Client: The target is the TACO1/YebC-like second and third domain-containing protein from Mesangiospermae.
Target sequence: FQQVYGFGGVGMVVEVLTDKITRSIADIRNVVKDCGAKLADPGSVTFRFRQARVVNIKVTDADKDQLLSVALDAGADDVIEPNFDDEDDSEEEVLERFYKIVTTSENYPVVLSKLQEEGLKFETDNGYELLPLNPIEVDDEAMELNKDLVFKLLELDDVDAVYTDQK
Starting binder, a 78-residue minibinder: SEEERLRELQRELWRELKRKYVRQILAIFREYPGTPEERRLARKAMRVRIREFRRLIREYGMPASYINELDRIERLVQ
Every structure and every verdict on binding discussed here comes from a computer model, and none has been measured.

Client: Take tryptophan 14 to histidine, on the binder's helix 1. Trp14 only grazes the target's Asp160. Does the substitution sacrifice predicted binding strength against the template, meaning the best design so far?

Consultant: Yes, some predicted strength is sacrificed, and the template stays as it is. His14 has no lasting contact with the target. Nearby, Arg11 no longer packs on the target's Leu17, and Arg15 and Lys18 each lose a hydrogen bond to its backbone. Histidine is smaller and more polar than tryptophan, which probably leaves this part of the helix less well supported.

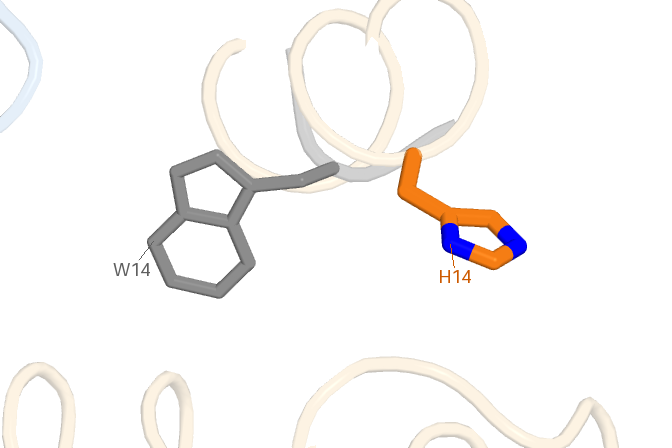
Close-up of tryptophan 14 to histidine, old side chain in gray and new one in orange; target residues would be blue, but none is close enough to be drawn. Here and below, any dashes link polar atoms that lie close in one sampled model; the text goes by what most predictions agree on, which may be fewer bonds.

Client: Next, lysine 18 to glycine, one turn further along helix 1. The Lys18 side chain hydrogen-bonds to the target's backbone at Leu154, Leu156 and Val159, and also packs against Leu154. Is predicted binding worse or better?

Consultant: Much worse, by prediction, so Lys18 stays in the template. Gly18 touches nothing steadily, the whole pose shifts, and Val22 loses its packing on the target's Phe151 and Leu154. The likely reason is simple: glycine has no side chain with which to replace those hydrogen bonds.

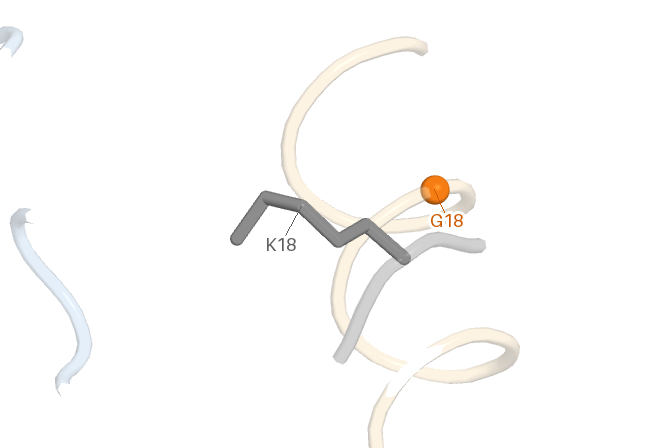
Close-up of lysine 18 to glycine, with no target residue close enough to be drawn.

Client: Now leucine 76 to phenylalanine, near the end of helix 3. Leu76 packs on the target's Val150 and Phe151, while its backbone hydrogen-bonds to Lys147. Should this variant be considered a downgrade from the template?

Consultant: No, it is predicted to be essentially a lateral move, and the template keeps leucine. Phe76 still covers Val150 and Phe151 and adds Lys147 and Thr164, but the backbone hydrogen bond is gone. The wider greasy contact may roughly offset that loss.

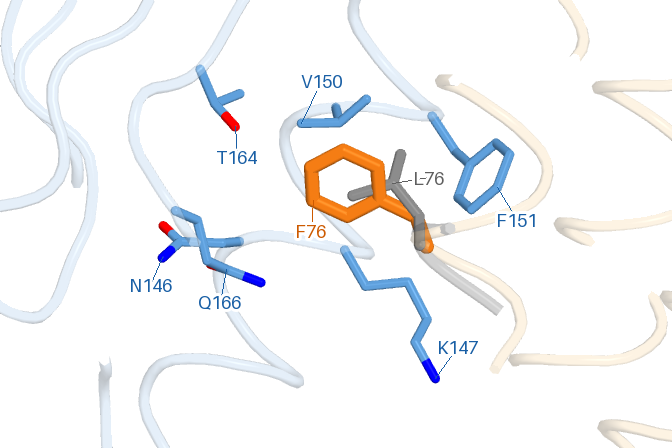
Close-up of leucine 76 to phenylalanine, with the target's Asn146, Lys147, Val150, Phe151, Thr164 and Gln166.

Client: Consider arginine 72 to tyrosine, also on helix 3. Arg72 forms a salt bridge with the target's Glu129 and packs on Tyr163. Does the change cost predicted strength?

Consultant: Yes, a great deal of it, according to the model, and Arg72 is kept. Tyr72 makes only slight contact with Tyr163. Tyrosine carries no positive charge to pair with Glu129, which probably accounts for much of the drop.

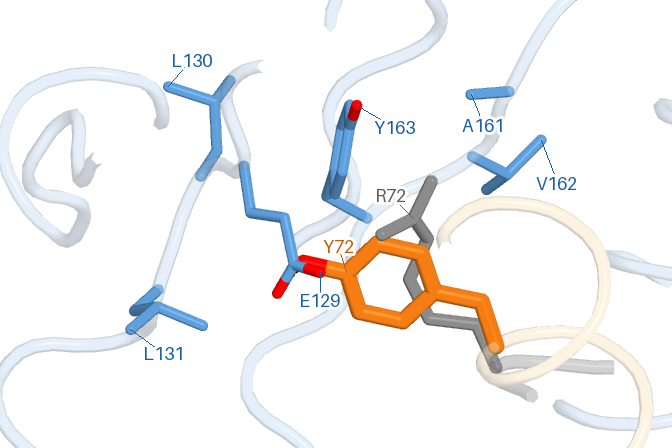
Close-up of arginine 72 to tyrosine, with the target's Glu129, Leu130, Leu131, Ala161, Val162 and Tyr163.

Client: What about arginine 11 to tryptophan, on helix 1? Arg11 packs on the target's Leu17. Is the variant predicted to bind better or worse?

Consultant: Far worse, so the template is unchanged. Yet Trp11 still packs on Leu17, and the only recorded loss is distant: Arg54 no longer packs on the target's Arg97. Those contacts don't explain so large a fall.

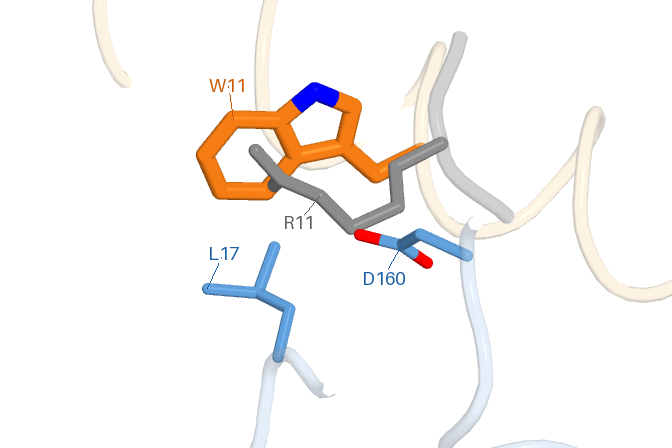
Close-up of arginine 11 to tryptophan, with the target's Leu17 and Asp160.

Client: Here three substitutions come together: lysine 18 to glutamate, phenylalanine 29 to tyrosine and arginine 47 to glutamine. Lys18 holds the backbone positions described earlier. Phe29, on helix 1, packs on the target's Glu144, Lys147 and Asp148, and Arg47, on helix 2, has a salt bridge with Asp85. Is this variant a downgrade?

Consultant: Yes, a severe one by prediction, and none of the three is carried forward. The model settles on no trustworthy placement, so there are no new contacts to read. Losing two positive charges beside an acidic target may contribute, but the trial can't divide the blame.

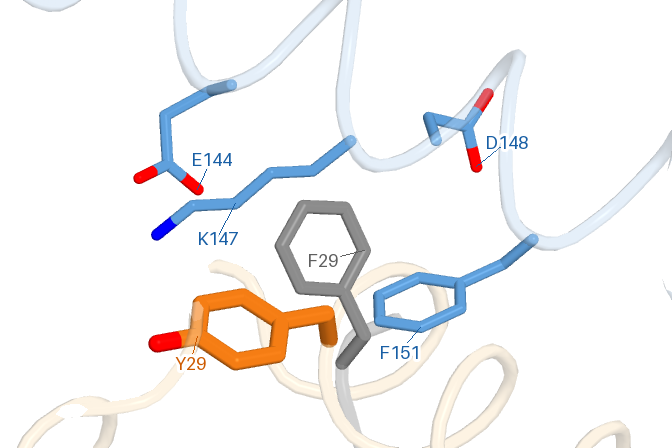
Close-up of phenylalanine 29 to tyrosine, the variant laid onto the earlier design's pose, with the target's Glu144, Lys147, Asp148 and Phe151.

Client: Another trio, all to asparagine: isoleucine 25, arginine 47 and arginine 72. Ile25, on helix 1, packs on the target's Phe151. Arg47 pairs with Asp85, and Arg72 pairs with Glu129 and packs on Tyr163. Does this sacrifice predicted strength?

Consultant: Yes, heavily, in the model's estimate, and the template stays put. Asn25 still rests on Phe151, Asn47 makes only slight contact with Asp85 and Asp86, and Asn72 hydrogen-bonds to the backbone of Val162. Both salt bridges are gone, since asparagine is uncharged. That probably hurts, though no single substitution can be held responsible.

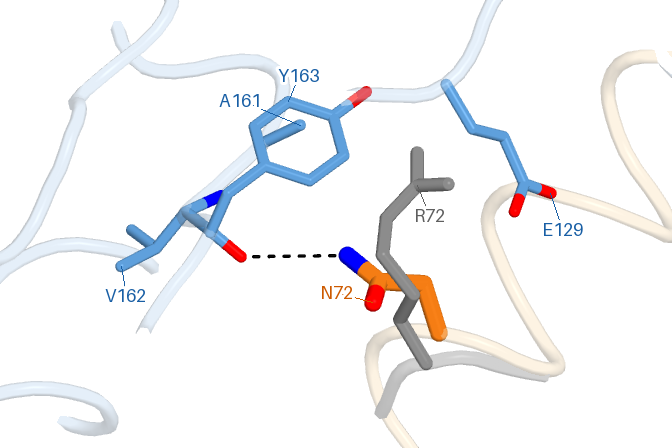
Close-up of arginine 72 to asparagine, with the target's Glu129, Ala161, Val162 and Tyr163.

Client: Then lysine 18 to leucine, arginine 19 to phenylalanine and glutamate 74 to asparagine. Lys18 bonds to the target's backbone, Arg19 has a salt bridge with Asp157, and Glu74, on helix 3, has one with Arg97. Better or worse?

Consultant: Much worse, as predicted, and all three are dropped. Again the model gives no placement reliable enough to read contacts from. All three original side chains are charged and their replacements are not, so lost charge pairing is a reasonable suspicion, shared among them.

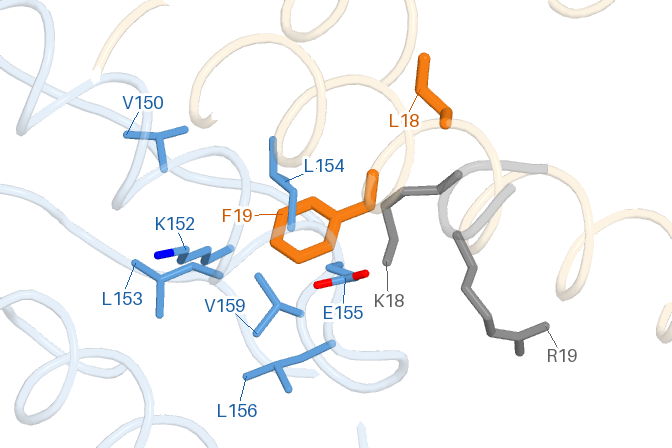
Close-up of lysine 18 to leucine and arginine 19 to phenylalanine, the variant laid onto the earlier design's pose, with the target's Val150, Lys152, Leu153, Leu154, Glu155, Leu156 and Val159.

Client: Arginine 11 to lysine, proline 63 to glutamate and isoleucine 73 to phenylalanine are also tried together. Arg11 packs on the target's Leu17; Pro63, in the loop before helix 3, only brushes Asp125; Ile73 packs on Leu154. Is the result a step down from the template?

Consultant: Yes, a clear step down in the predictions, so the template is kept. There are gains: Glu63 hydrogen-bonds to Asn126, and Phe73 packs on both Phe151 and Leu154. But Lys11 holds nothing steadily, and Arg15 loses its hydrogen bonds to the backbone of Leu17 and Asp157. Those losses may outweigh the gains; which substitution causes them is unclear.

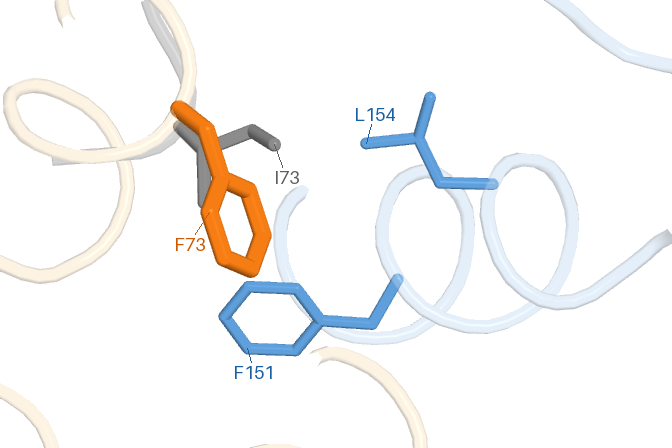
Close-up of isoleucine 73 to phenylalanine, with the target's Phe151 and Leu154.

Client: Take isoleucine 67 to tyrosine alone, on helix 3. Ile67 packs on the target's Phe98. Does the substitution weaken predicted binding?

Consultant: No, predicted strength improves, and Tyr67 enters the template. It still packs on Phe98. Around it, the backbones of Ala64 and Ser65 now hydrogen-bond with that of Asp125, and the Asn68 side chain bonds to the backbone of Asn126, while Glu69 stops packing on Ala161. An aromatic ring probably suits an aromatic neighbor like Phe98.

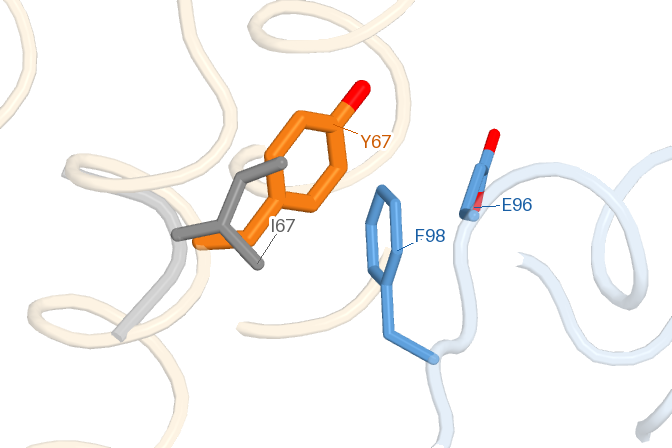
Close-up of isoleucine 67 to tyrosine, with the target's Glu96 and Phe98.

Client: On that new template, arginine 15 goes to glutamate, alanine 64 to tyrosine and asparagine 68 to histidine. Arg15 hydrogen-bonds to the backbone of the target's Leu17 and Asp157 and pairs with Asp160. Ala64 packs on Asn56 and Glu123, with a backbone bond to Asp125. Asn68 bonds to Lys100 and to the backbone of Asn126. Is predicted binding better or worse?

Consultant: Far worse, and the template, with Tyr67, is unchanged. The predicted complex is too uncertain to show what the new side chains do. Glutamate in place of Arg15 would set a negative charge near Asp160, a likely problem, but the other two substitutions could matter as much.

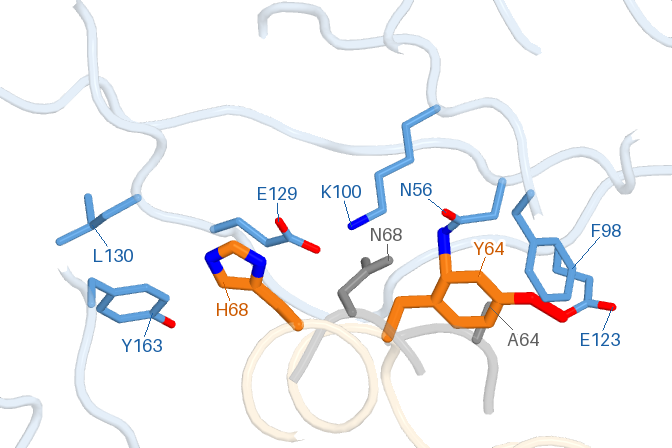
Close-up of alanine 64 to tyrosine and asparagine 68 to histidine, with the target's Asn56, Phe98, Lys100, Glu123, Glu129, Leu130 and Tyr163.

Client: Phenylalanine 53 to methionine, on helix 2, is a different kind of case, because Phe53 has no steady contact with the target. Should the variant count as a downgrade?

Consultant: Yes, the model predicts a plain downgrade, and Phe53 stays. Met53 doesn't touch the target either. Arg51 gains a hydrogen bond to the backbone of Asp88, but the bonds from Ala64, Ser65 and Asn68 to the Asp125–Asn126 stretch disappear. Phe53 may help support the binder's own fold, with the effect felt on helix 3.

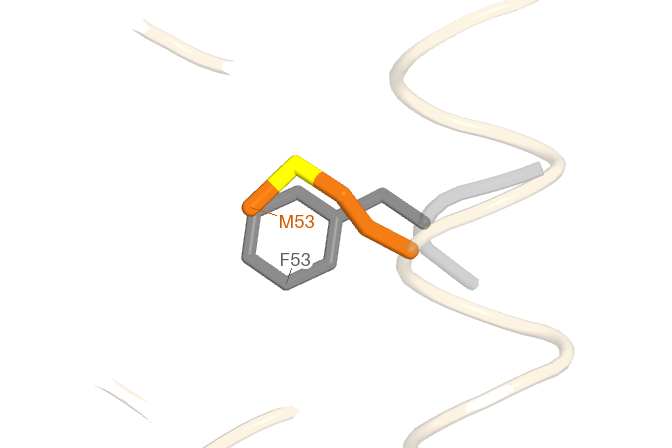
Close-up of phenylalanine 53 to methionine, with no target residue close enough to be drawn.

Client: Back on helix 1, valine 22 to phenylalanine. Val22 packs on the target's Phe151, Leu154 and Glu155. Is predicted strength lost?

Consultant: Yes, a large amount, and valine is retained. Phe22 packs on Leu154 alone, and Ala64 loses its backbone bond with Asp125. The bulkier ring probably doesn't fit where the small valine did.

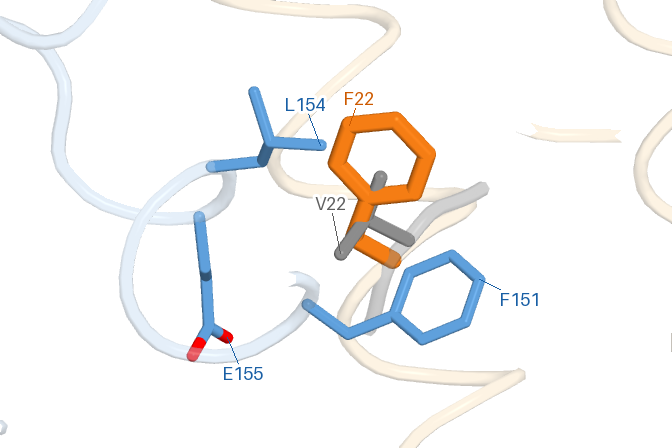
Close-up of valine 22 to phenylalanine, with the target's Phe151, Leu154 and Glu155.

Client: Now arginine 19 to lysine, leucine 26 to tyrosine and isoleucine 57 to leucine. Arg19 packs on and pairs with the target's Asp157. Leu26, on helix 1, packs on Lys152. Ile57, on helix 2, has no steady target contact. Better or worse?

Consultant: Better, by prediction, and all three join the template. Lys19 keeps both contacts with Asp157, and Leu57 still touches nothing on the target. Tyr26 hydrogen-bonds to Asp148 and packs on Asp148, Phe151, Lys152 and Glu155. Elsewhere, Arg7 pairs with Asp125 and Arg58 with Glu96, though Arg23 loses its salt bridge with Glu155. Tyrosine's larger, partly polar side chain is a plausible contributor, but the gain belongs to the set.

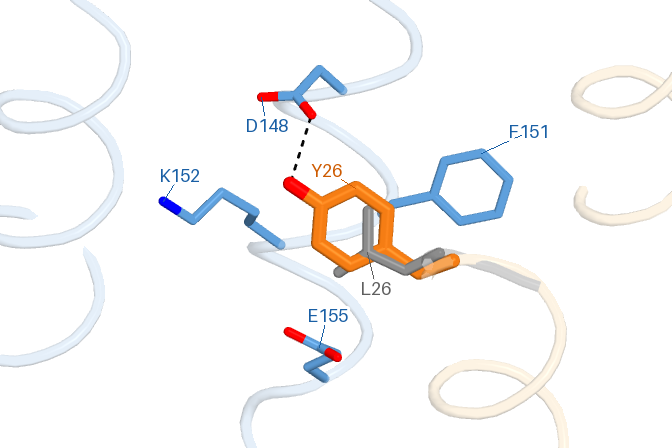
Close-up of leucine 26 to tyrosine, with the target's Asp148, Phe151, Lys152 and Glu155.

Client: From there, serine 65 to lysine, at the start of helix 3. Ser65 packs on the target's Asn126. Is this variant a downgrade from the template?

Consultant: No, the prediction is about level, and the template keeps serine. Lys65 packs on Asn126 just as Ser65 did. With the contact unchanged, a similar result is unsurprising.

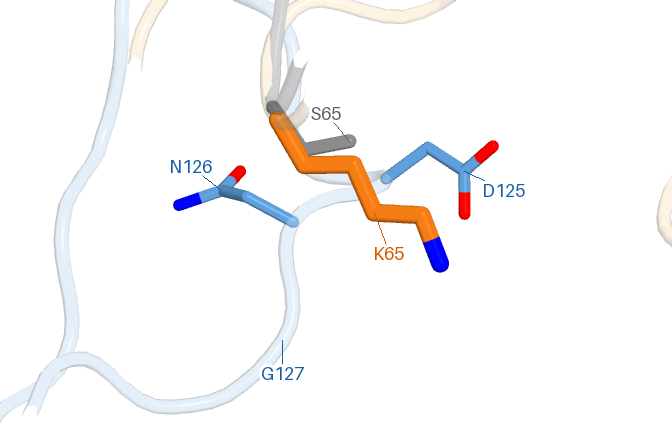
Close-up of serine 65 to lysine, with the target's Asp125, Asn126 and Gly127.

Client: Try arginine 7 to valine, serine 65 to glutamate and glutamate 69 to alanine together. Arg7, on helix 1, has a salt bridge with the target's Asp125. Ser65 packs on Asn126. Glu69, on helix 3, sits near Glu15, a like charge. Does this sacrifice predicted strength?

Consultant: No, predicted strength is about preserved, but the set isn't adopted. Val7 and Ala69 have no steady target contact, and Glu65 packs on Asp125 despite the matching negative charge. Asn68 gains a hydrogen bond to Asp125, while Ile73 stops packing on Leu154. Relief of the Glu69–Glu15 repulsion may help offset the lost salt bridge, though the trial doesn't separate the effects.

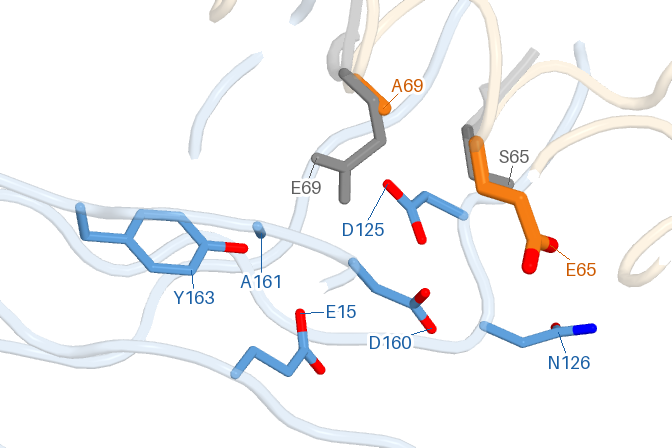
Close-up of serine 65 to glutamate and glutamate 69 to alanine, with the target's Glu15, Asp125, Asn126, Asp160, Ala161 and Tyr163.

Client: And tyrosine 26 to leucine, tyrosine 67 to glutamate and asparagine 68 to histidine? Tyr26 bonds to the target's Asp148 and packs on four residues there, Tyr67 packs on Glu96 and Phe98, and Asn68 hydrogen-bonds to Asn56. Is the variant better or worse?

Consultant: Far worse in the predictions, so the template stands. Leu26 packs only on Lys152, and Glu67 only on Phe98. His68 packs on Val54 and Lys100 and bonds to Lys100. Arg7 also loses its salt bridge with Asp125. Replacing an aromatic ring with a charged side chain beside Phe98 is a likely handicap, but the three changes share the result.

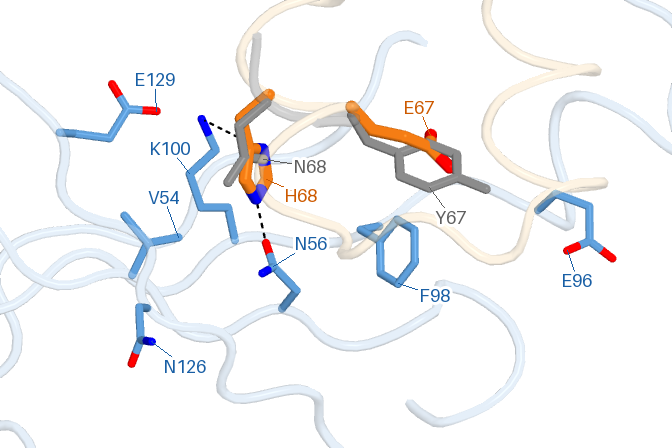
Close-up of asparagine 68 to histidine and tyrosine 67 to glutamate, with the target's Val54, Asn56, Glu96, Phe98, Lys100, Asn126 and Glu129.

Client: Which design does that leave as the best overall?

Consultant: The template carrying lysine 19, tyrosine 26, leucine 57 and tyrosine 67, predicted to bind better than the starting design.
Best design: SEEERLRELQRELWRELKKKYVRQIYAIFREYPGTPEERRLARKAMRVRIREFRRLLREYGMPASYYNELDRIERLVQ

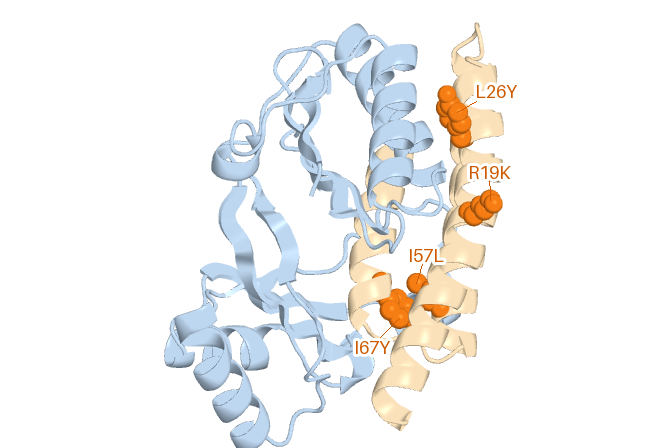
The whole final complex, target in pale blue and binder in pale orange, with the side chains that differ from the start shown as orange spheres.

Client: What, then, does this target want from a binder?

Consultant: The predictions favor positive charge along helix 1, facing the acidic loop around Asp157 to Asp160. Lys18 is the clearest case: glycine alone brings a large predicted loss, and glutamate and leucine fail in groups. Position 19 accepts arginine or lysine. Arg15 is worth keeping, though its only replacement came in a group. Arg11 also looks best left alone: tryptophan fails there for reasons the contacts don't show, and lysine was in a group that fell.

Beside Phe151 and Leu154, the predictions favor a small greasy side chain at position 22, where phenylalanine costs a lot. Position 76 takes leucine or phenylalanine about equally. Tyr26 looks useful against Asp148 and Phe151, but it was never tested alone.

On helix 3, Tyr67 suits Phe98, and Arg72 suits Glu129 and Tyr163; losing that arginine's charge goes with large predicted losses. Asn68 is best kept, since histidine appears only in groups that fail. Position 65 is forgiving.

What to avoid is removing charges that have partners on the target, forcing bulk into position 22, and treating residues with little or no target contact as free to change. Trp14 and Phe53 both matter in the predictions.